Redesigning a nanobody against FosX

The target was the fosfomycin resistance protein FosX from Listeria innocua serovar 6a.

Target sequence: MISGLSHITLIVKDLNKTTTFLEEIFDAEEIYSSGDDTFSLSKEKFFLIAGLWICIMEGESLQERTYNHIAFQIQAEEMDEYIERIKSLGMEIKPERSRVKGEGRSVYFYDYDNHLFELHAGTLEERLKRYHK

Starting nanobody, numbered sequentially along the chain: EVQLLESGGGEVQPGGSLRLSCAASGFELGPGTNSWYRQAPGKQREWVSTIRKKGYTSYAESVKGRFTISRDNAKNTLYLQMSSLRAEDTAVYYCATRKLEEEKKKIVPQEYWGQGTLVTVKP

Backbone model:
């Protein structure tokens, strides 16, 4: 049976820039770096973000931006702090969409390789309750 | 058991300085994320500043350059040094600590709050 999410892999042009992005915004902890050894397809690094294994591999950026994204959960009171982290790195914050009352707040932003990330202050249960109002 | 106790609030003239303290007992501050929040009368509580496990600091735009967060691990105490105080800084200031814990195979935040300390900047 599937027992959970193992990891997510992102292809990035500059491993060191993405390392700073992951560490500064998400408090990522680097747990492995291939360095110059290429035991895989390319150079890579492994991180933990709140226990989730994130792999980044050296390669070409996505050619275009889409709405495909990864969302991490935060508490509502933390949102302004995370917004400040994102802005301090010079990352572009995507304009918020209109939403129903009680849906929870989100911020969306791209990394250097056109991957979209979301920080969401809410739960699935809270969102479904609000939609069935 | 787990307690956060703020102190150092009081009345101050505009342009003045205060240092707030938040003493922790029952746990260590260092492994967590430690923050100051404030709530003015009739307003929502707002984030002021955070110091993270690795020592990185961040500040709300309204306090950048005037406030400094720090932590003394030997005293298990969080500080907020406030300078160039303004009337709009009048609020109850709260310290808060967050840490991640595993619960039912999920990582969930645990949150602890102090009682608050009043800062009044005279008009």
């Amino acid at each position: 049976m599937i027992s959970g999410l193992s990891h997510i892999t992102l292809i990035v042009k500059d491993l060191n820039k993405t390392t700073t992005f992951l560490e500064e915004i998400f408090d990522a902890e680097e747990i492995y770096s291939s360095g110059d050894d290429t035991f895989s397809l390319s150079k890579e690094k492994f991180f933990l973000i709140a226990g989730l294994w994130i792999c980044i591999m050296e390669g070409e950026s996505l050619q275009e931006r889409t709405y495909n994204h990864i969302a991490f959960q935060i508490q509502a009171e933390e949102m302004d702090e995370y917004i400040e982290r994102i802005k301090s790195l010079g990352m572009e914050i995507k304009p918020e969409r209109s939403r129903v009352k009680g849906e929870g707040r989100s911020v969306y932003f791209y990394d250097y390789d056109n991957h979209l990330f979301e920080l969401h202050a809410g739960t699935l249960e809270e969102r479904l309750k609000r939609y069935h109002k | 058991e787990v307690q956060l106790l703020e102190s150092g609030g009081g009345e101050v003239q505009p342009g003045g300085s205060l240092r707030l303290s938040c003493a922790a007992s029952g746990f260590e501050l260092g492994p967590g994320t430690n923050s100051w929040y404030r709530q003015a009368p009739g307003k929502q509580r707002e984030w002021v500043s955070t110091i993270r496990k690795k020592g990185y600091t961040s500040y709300a735009e309204s306090v950048k350059g005037r406030f400094t967060i720090s932590r003394d691990n030997a005293k298990n105490t969080l500080y907020l040094q406030m300078s160039s105080l303004r009337a709009e800084d009048t609020a109850v200031y709260y310290c808060a600590t967050r840490k991640l814990e595993e619960e039912k195979k999920k990582i969930v935040p645990q949150e602890y709050w102090g009682q608050g300390t009043l800062v009044t900047v005279k008009p």

Every structure and every effect on binding here was a computational prediction, not a measurement.

Trial 1 changed the nanobody's Thr50 to Lys in CDR2, and Pro109 to Gln and Glu111 to Arg in CDR3. Predicted affinity decreased sharply. Thr50 had rested against the target's Glu81 and Pro109 against its Gln75, while Glu111 had sat near its like-charged Glu77. Although adding positive charge near glutamates looked reasonable, the variant had no reliably modelled pose, and the starting design remained the baseline.

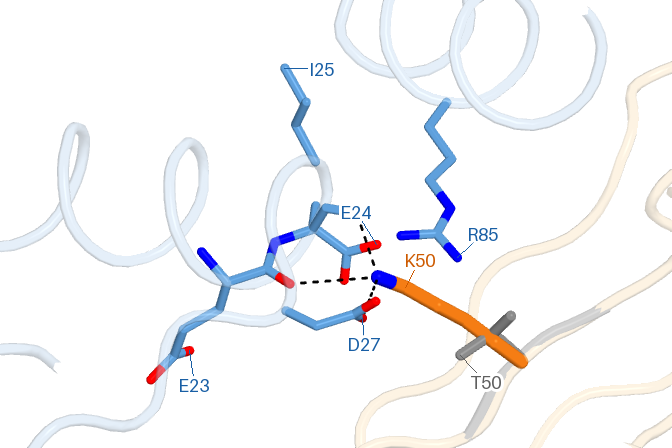
Thr50 to Lys is shown with target Glu23, Glu24, Ile25, Asp27 and Arg85, the old side chain in gray, the new in orange and the target in blue. Throughout, dashed lines are the polar contacts of just the one model drawn; only those that persist from model to model count as bonds in the text.

Trial 2 combined Thr50 to Asn, Ser58 to Tyr and Pro109 to Leu, and gave a poorer predicted binder. Ser58, in CDR2, had hydrogen bonded to the target's Glu81, the residue Thr50 also touched. Disturbing both may have loosened the hold on that helix, but the new contacts were too uncertain to tell.

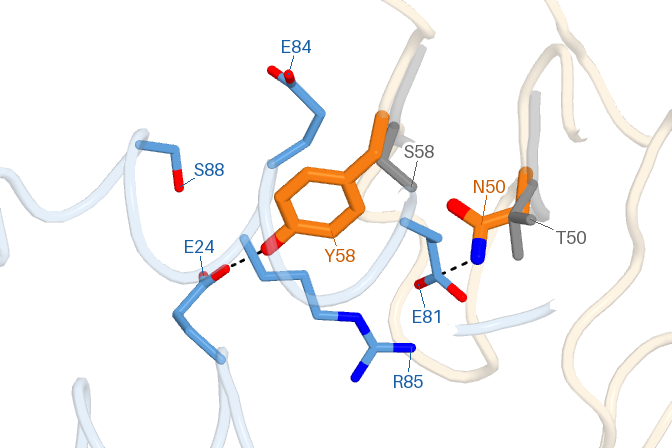
Ser58 to Tyr and Thr50 to Asn appear with target Glu24, Glu81, Glu84, Arg85 and Ser88.

In trial 3, Arg52 to Thr, Ser58 to Tyr and Arg98 to Lys were expected to reduce affinity greatly. Arg52, in CDR2, had formed salt bridges with the target's Glu24 and Asp27 and a hydrogen bond to the Glu24 backbone. Arg98, in CDR3, had lain against the target's Glu78. No dependable pose emerged to show what replaced these contacts.

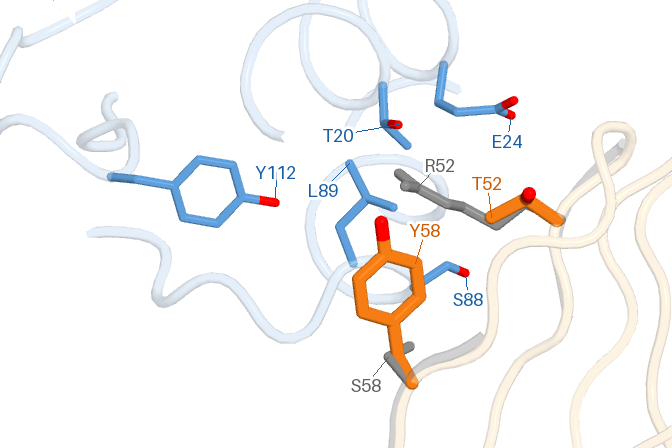
Arg52 to Thr and Ser58 to Tyr appear with target Thr20, Glu24, Ser88, Leu89 and Tyr112.

Trial 4 paired Lys54 to Asn with Ser58 to Arg, both in CDR2, and was expected to hurt badly. Lys54 had only grazed the target's Ala28 and Glu29. A long arginine may have been unable to reproduce serine's short hydrogen bond to the target's Glu81, although the complex was too poorly defined to confirm this.

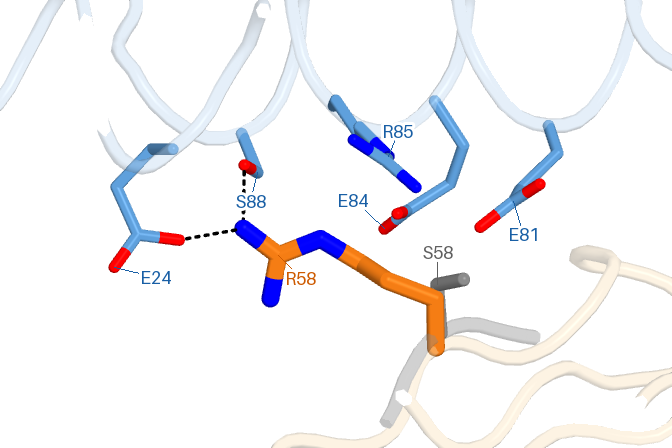
Ser58 to Arg is drawn with target Glu24, Glu81, Glu84, Arg85 and Ser88.

Trial 5 changed Arg52 to Thr, Glu103 to Val and Glu111 to Gln, producing a much poorer predicted binder. Glu103, in CDR3, had made no lasting contact. Neutralizing Glu111 could have eased repulsion from the target's Glu77, but threonine could not keep the salt bridges of Arg52. The nanobody's placement became uncertain.

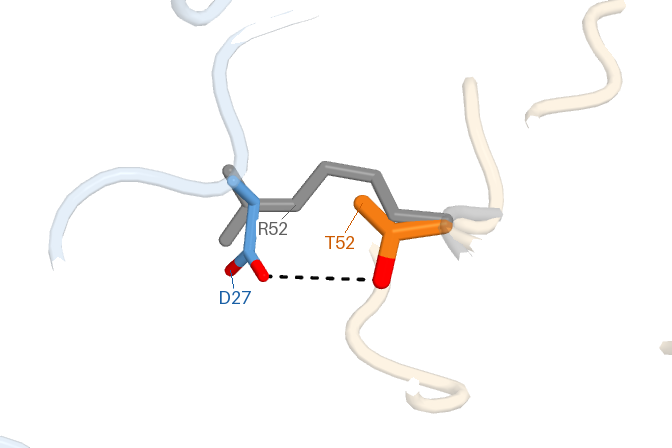
Arg52 to Thr is shown with target Asp27.

With Thr50 to His and Arg52 to Tyr in trial 6, predicted affinity decreased steeply. Rings replaced a small side chain beside the target's Glu81 and a flexible, charged one beside its Glu24 and Asp27. Crowding and lost charge pairing were plausible causes, though there was no trustworthy pose to inspect.

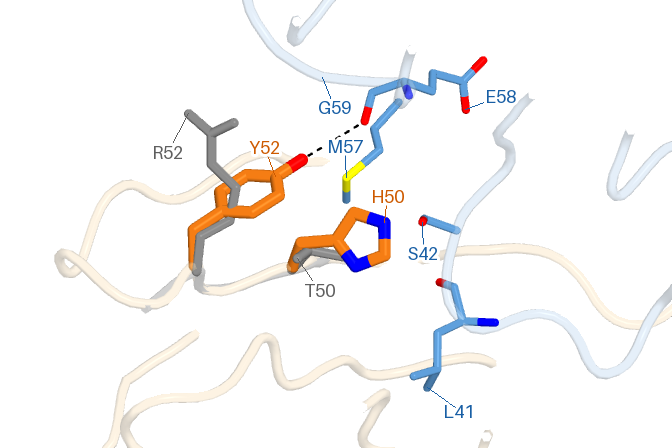
Arg52 to Tyr and Thr50 to His appear with target Leu41, Ser42, Met57, Glu58 and Gly59.

Trial 7 changed Tyr56 to Lys in CDR2, and predicted affinity increased. The tyrosine had only brushed the target's Glu24, whereas lysine lay against that helical residue and formed a salt bridge with it. Because this change came alone, it earned the credit, probably by giving the acid an oppositely charged partner. The nanobody's Lys64 stopped packing against the target's Glu84, an apparently affordable loss. This design became the baseline.

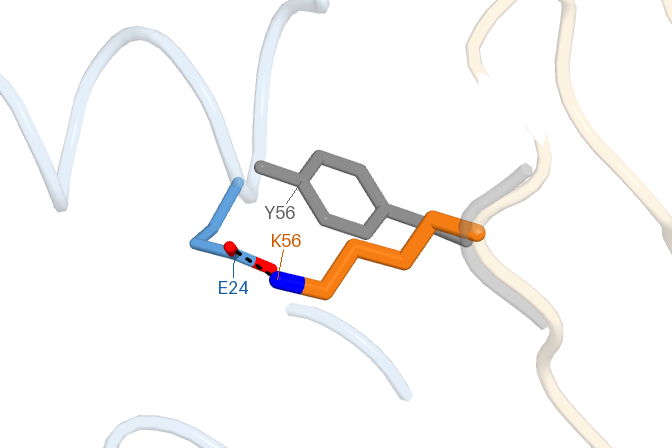
Tyr56 to Lys is shown with target Glu24.

Trial 8 introduced Gly32 to Ala, Ser58 to Tyr and Glu102 to Val, which were expected to help slightly. Neither position 32 in CDR1 nor 102 in CDR3 held a steady contact before or after. Tyr58 gave up serine's hydrogen bond to the target's Glu81, bonded to its Glu24 instead, and leaned on its Glu84 and Arg85. Meanwhile Thr50 gained a hydrogen bond and Arg98 a salt bridge to the target's Glu81, and Arg52 bonded to the backbone of its Glu23. The ring plausibly covered more helix surface while other residues took over serine's job, but its effect was not isolated. All three changes were carried forward.

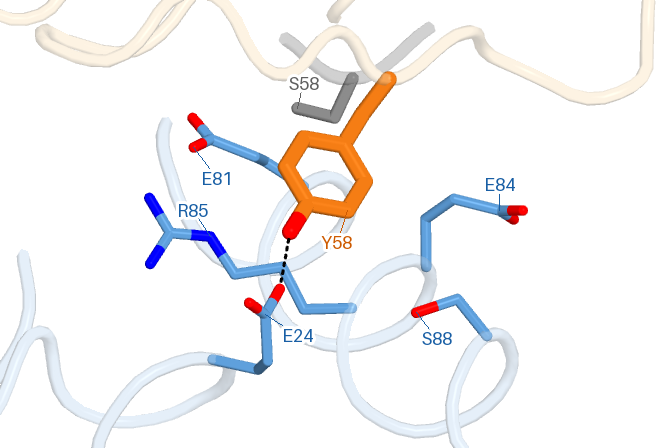
Ser58 to Tyr is drawn with target Glu24, Glu81, Glu84, Arg85 and Ser88.

Trial 9, Arg52 to Thr with Pro109 to Leu, gave a far poorer predicted binder. Thr52 kept none of arginine's contacts with the target's Glu23, Glu24, Asp27 and Arg85. Pro109 had just reached the target's Gln75, but Leu109 sat against its Asp80 and Glu84, using its own backbone to hydrogen bond to Asp80. These contacts belonged to a different pose, so they were not simply additions to the old interface.

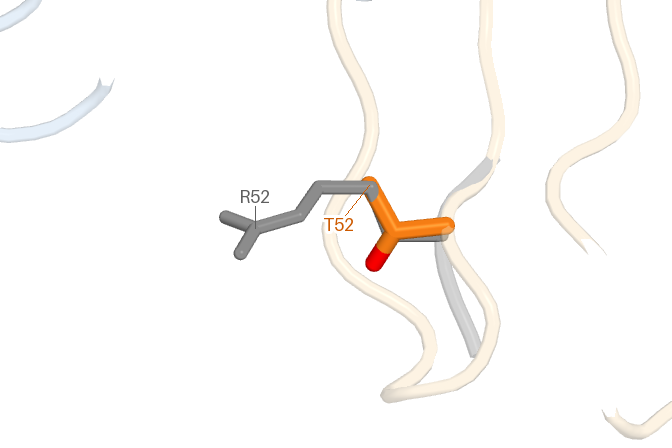
Arg52 to Thr is shown, with no target residue near enough to draw.

In trial 10, Arg52 to Asp, Leu100 to Val and Pro109 to Ser were expected to reduce affinity severely. Aspartate put a negative charge where arginine had paired with the target's Glu24 and Asp27, and valine shortened a CDR3 side chain that had touched its Ala50. Repulsion and lost packing were reasonable suspects, but no clear pose was found.

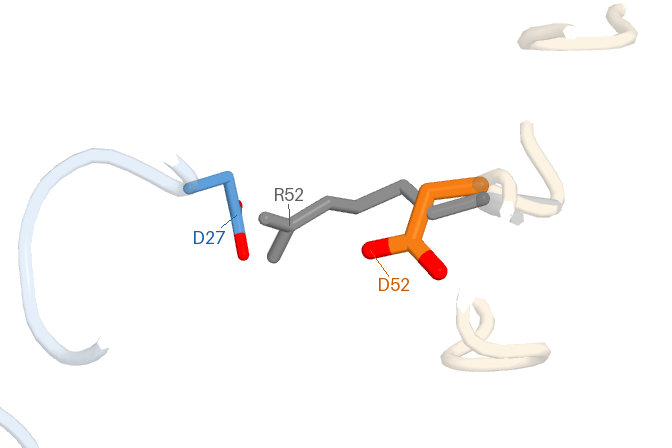
Arg52 to Asp is shown with target Asp27.

Trial 11 changed Thr50 to Lys, Arg52 to Glu and Arg98 to Tyr, and predicted affinity decreased by a wide margin. The changes removed threonine's hydroxyl from the target's Glu81, reversed the charge facing its Glu24 and Asp27, and took away the arginine bridging its Glu78 and Glu81. Without a reliable pose, the loss could not be divided among them.

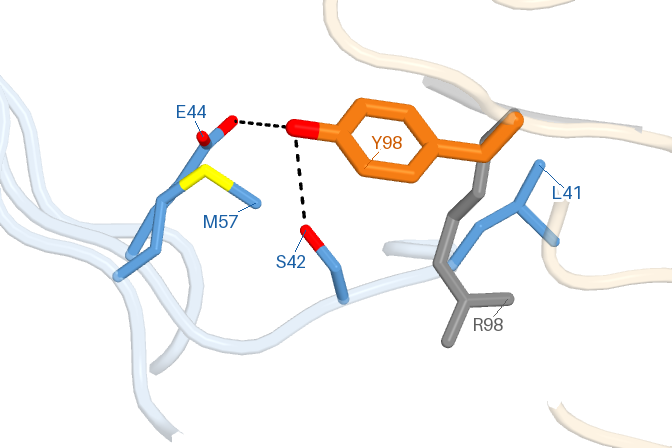
Arg98 to Tyr appears with target Leu41, Ser42, Glu44 and Met57.

Trial 12 changed Glu28 to Thr and Thr33 to Val in CDR1, along with Glu111 to Ala, and yielded a better predicted binder. Position 28 still made no steady contact, and Val33 only skimmed the target's Asp27, Glu81 and Arg85, much as threonine had skimmed Glu81. Ala111 made no steady contact either, but it removed the negative charge beside the target's Glu77. Shedding acids against an acidic surface may explain the gain, which came even though Arg52 lost its salt bridge and Tyr58 its hydrogen bond to the target's Glu24. The three changes entered the baseline.

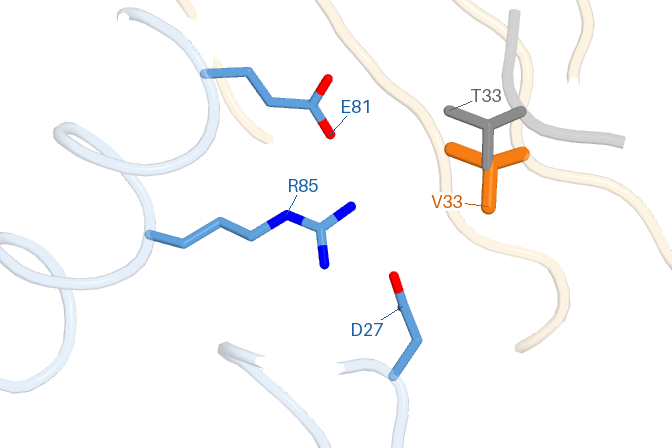
Thr33 to Val is drawn with target Asp27, Glu81 and Arg85.

Trial 13 combined Arg52 to Lys with Tyr58 to Lys and was expected to hurt greatly. Lys52 kept the salt bridge to the target's Asp27 and bonded to the backbone of its Glu23 and Glu24, but no longer packed against its Glu24 and Arg85. Lys58 offered a hydrogen bond to the target's Ser88 where the ring had covered its Glu84, Arg85 and Ser88. Polar contacts apparently could not make up for the lost packing.

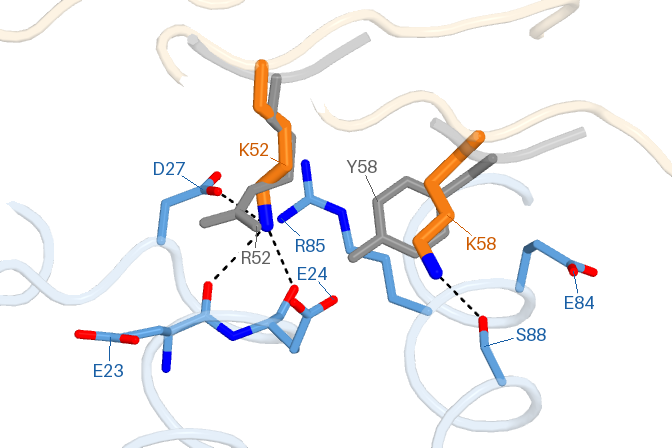
Arg52 to Lys and Tyr58 to Lys appear with target Glu23, Glu24, Asp27, Glu84, Arg85 and Ser88.

In trial 14, Arg52 to Thr and Pro109 to Gln were expected to enhance affinity. Thr52 only lightly touched the target's Asp27 and Arg85, giving up arginine's salt bridge and backbone hydrogen bond but also removing a positive charge near Arg85. Gln109 hydrogen bonded to the target's Glu78, which proline could not do. Both changes had appeared earlier in poorer predicted binders, so context evidently mattered. Perhaps Arg52 had become dispensable once its bridge to the target's Glu24 was gone and Lys56 served that acid. Neither change was tested alone, and both joined the baseline.

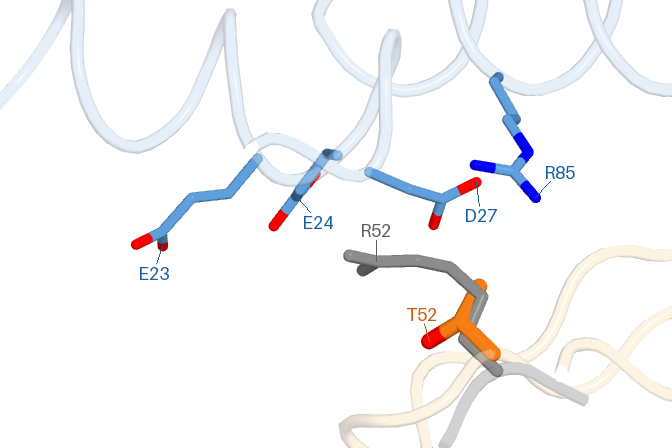
Arg52 to Thr is shown with target Glu23, Glu24, Asp27 and Arg85.

Trial 15 changed Thr50 to His, and predicted affinity decreased sharply. Histidine still bonded to and packed against the target's Glu81, and also reached its Arg85. The nanobody's Ser35 and Tyr37 gained hydrogen bonds to that glutamate, and Val33 settled against the target's Asp27. However, framework Tyr37 lost its backbone hydrogen bond and packing at the target's Glu77, and Trp47 came away from its Asp80. The larger residue probably shifted the framework along the helix, at a cost the new contacts did not repay.

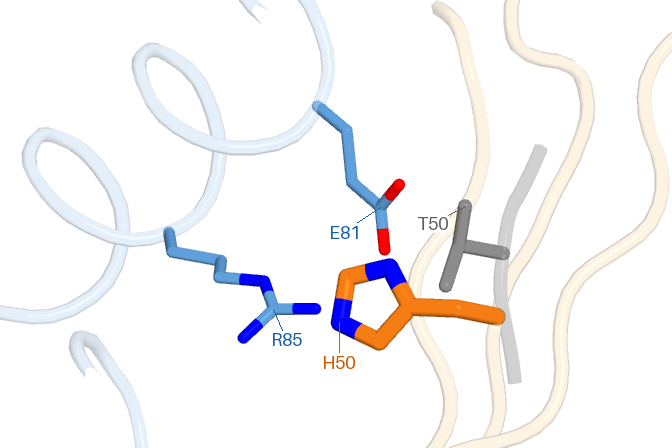
Thr50 to His is drawn with target Glu81 and Arg85.

Trial 16 changed Thr28 to Leu, Ala32 to Gly and Lys99 to Arg, leaving predicted affinity about the same. None of these positions steadily touched the target in either form. Elsewhere, Val33, Lys54 and Lys64 gained packing against the target's Asp27, Glu23 and Glu84, respectively. Tyr37 and Gln109 lost their hydrogen bonds, and Ile107 left the target's Ala50. These shifts may have cancelled out, and the baseline was kept.

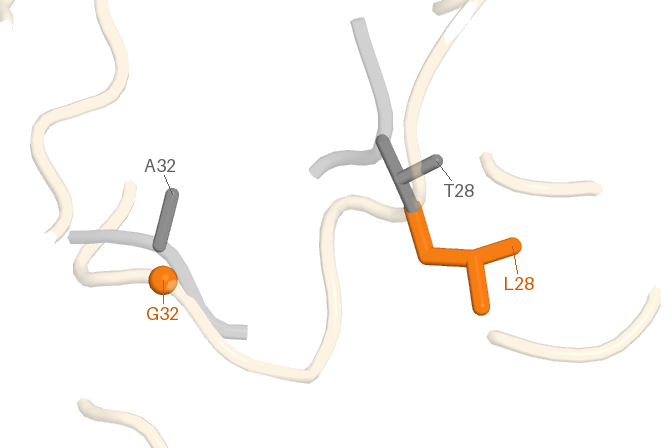
Thr28 to Leu and Ala32 to Gly are shown, with no target residue near enough to draw.

In trial 17, Thr28 to Pro, Val33 to Thr and Lys105 to Gly were expected to make little difference. Positions 28 and 105 had no steady contacts, and threonine grazed the target's Asp27, Glu81 and Arg85 just as the similarly sized valine had. Lys64 gained packing against the target's Glu84. The baseline stayed, and the tolerance at 28 and 33 suggested, without proving it, that Ala111 had mattered in trial 12.

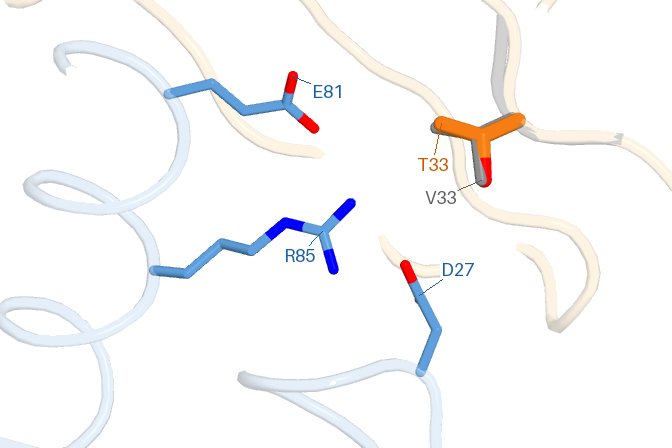
Val33 to Thr appears with target Asp27, Glu81 and Arg85.

Trial 18 paired Thr52 to Tyr with Gln109 to Leu and gave a much poorer predicted binder. Tyr52 bonded to the backbone of the target's Glu23 and lay against its Asp27, while Leu109 traded the hydrogen bond to its Glu78 for packing against its Gln75. The nanobody's Trp113 also reached the target's Glu77. At the target's Glu24, Tyr58 exchanged a backbone hydrogen bond for one to the side chain, and Lys56 lost its salt bridge. The new ring may have disrupted its neighbours, though its effect could not be separated from that of leucine.

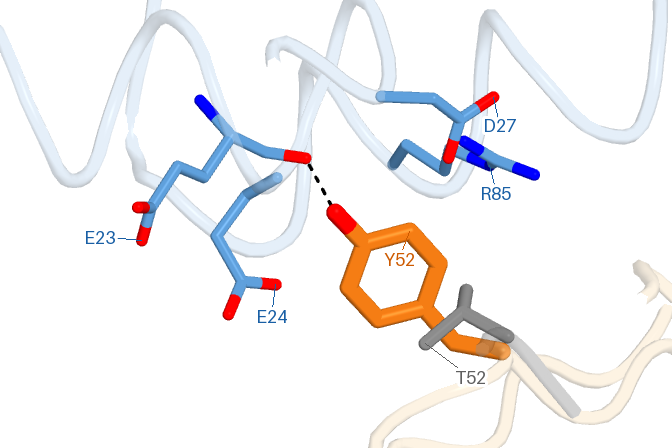
Thr52 to Tyr is shown with target Glu23, Glu24, Asp27 and Arg85.

The best design overall came from trial 14 and was a far better predicted binder than the start, with a confidently modelled interface. It carried Glu28 to Thr, Gly32 to Ala, Thr33 to Val, Arg52 to Thr, Tyr56 to Lys, Ser58 to Tyr, Glu102 to Val, Pro109 to Gln and Glu111 to Ala.

Final sequence: EVQLLESGGGEVQPGGSLRLSCAASGFTLGPAVNSWYRQAPGKQREWVSTITKKGKTYYAESVKGRFTISRDNAKNTLYLQMSSLRAEDTAVYYCATRKLEVEKKKIVQQAYWGQGTLVTVKP

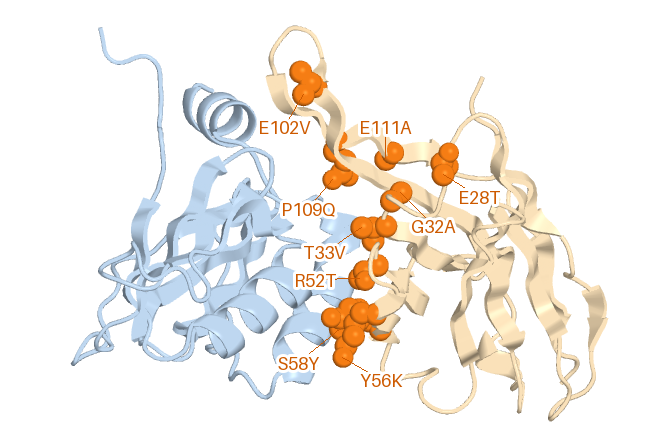
The whole final complex is shown with the target pale blue, the nanobody pale orange and side chains that differ from the start as orange spheres.

The predictions favored a nanobody that met the acidic helices of FosX with well-placed positive charges and hydrogen bond donors. The clearest case was Lys56 against the target's Glu24. In the final model, Lys54 also paired with the target's Glu23, Lys64 with its Glu84, and Arg98 with its Glu78 and Glu81. Small, polar Thr50 bonded to the target's Glu81, and Gln109 to its Glu78. Aromatic side chains supplied packing, with Tyr37 on the target's Glu77, Trp47 across its Asp80, Glu81 and Glu84, and Tyr58 on its Arg85 and Ser88. Nonpolar Leu100 and Ile107 covered the target's loop residue Ala50.

The predictions disfavored histidine at nanobody position 50, and no other replacement there appeared in an improved design. On the weaker evidence of combined changes, they also disfavored acids or tyrosine at 52, positive residues at 58 and leucine at 109, while favoring a small neutral residue at 111. Threonine suited position 52 only in the later context. Overall, they favored added charge or bulk only where it found a partner and left the main framework and CDR2 contacts in place.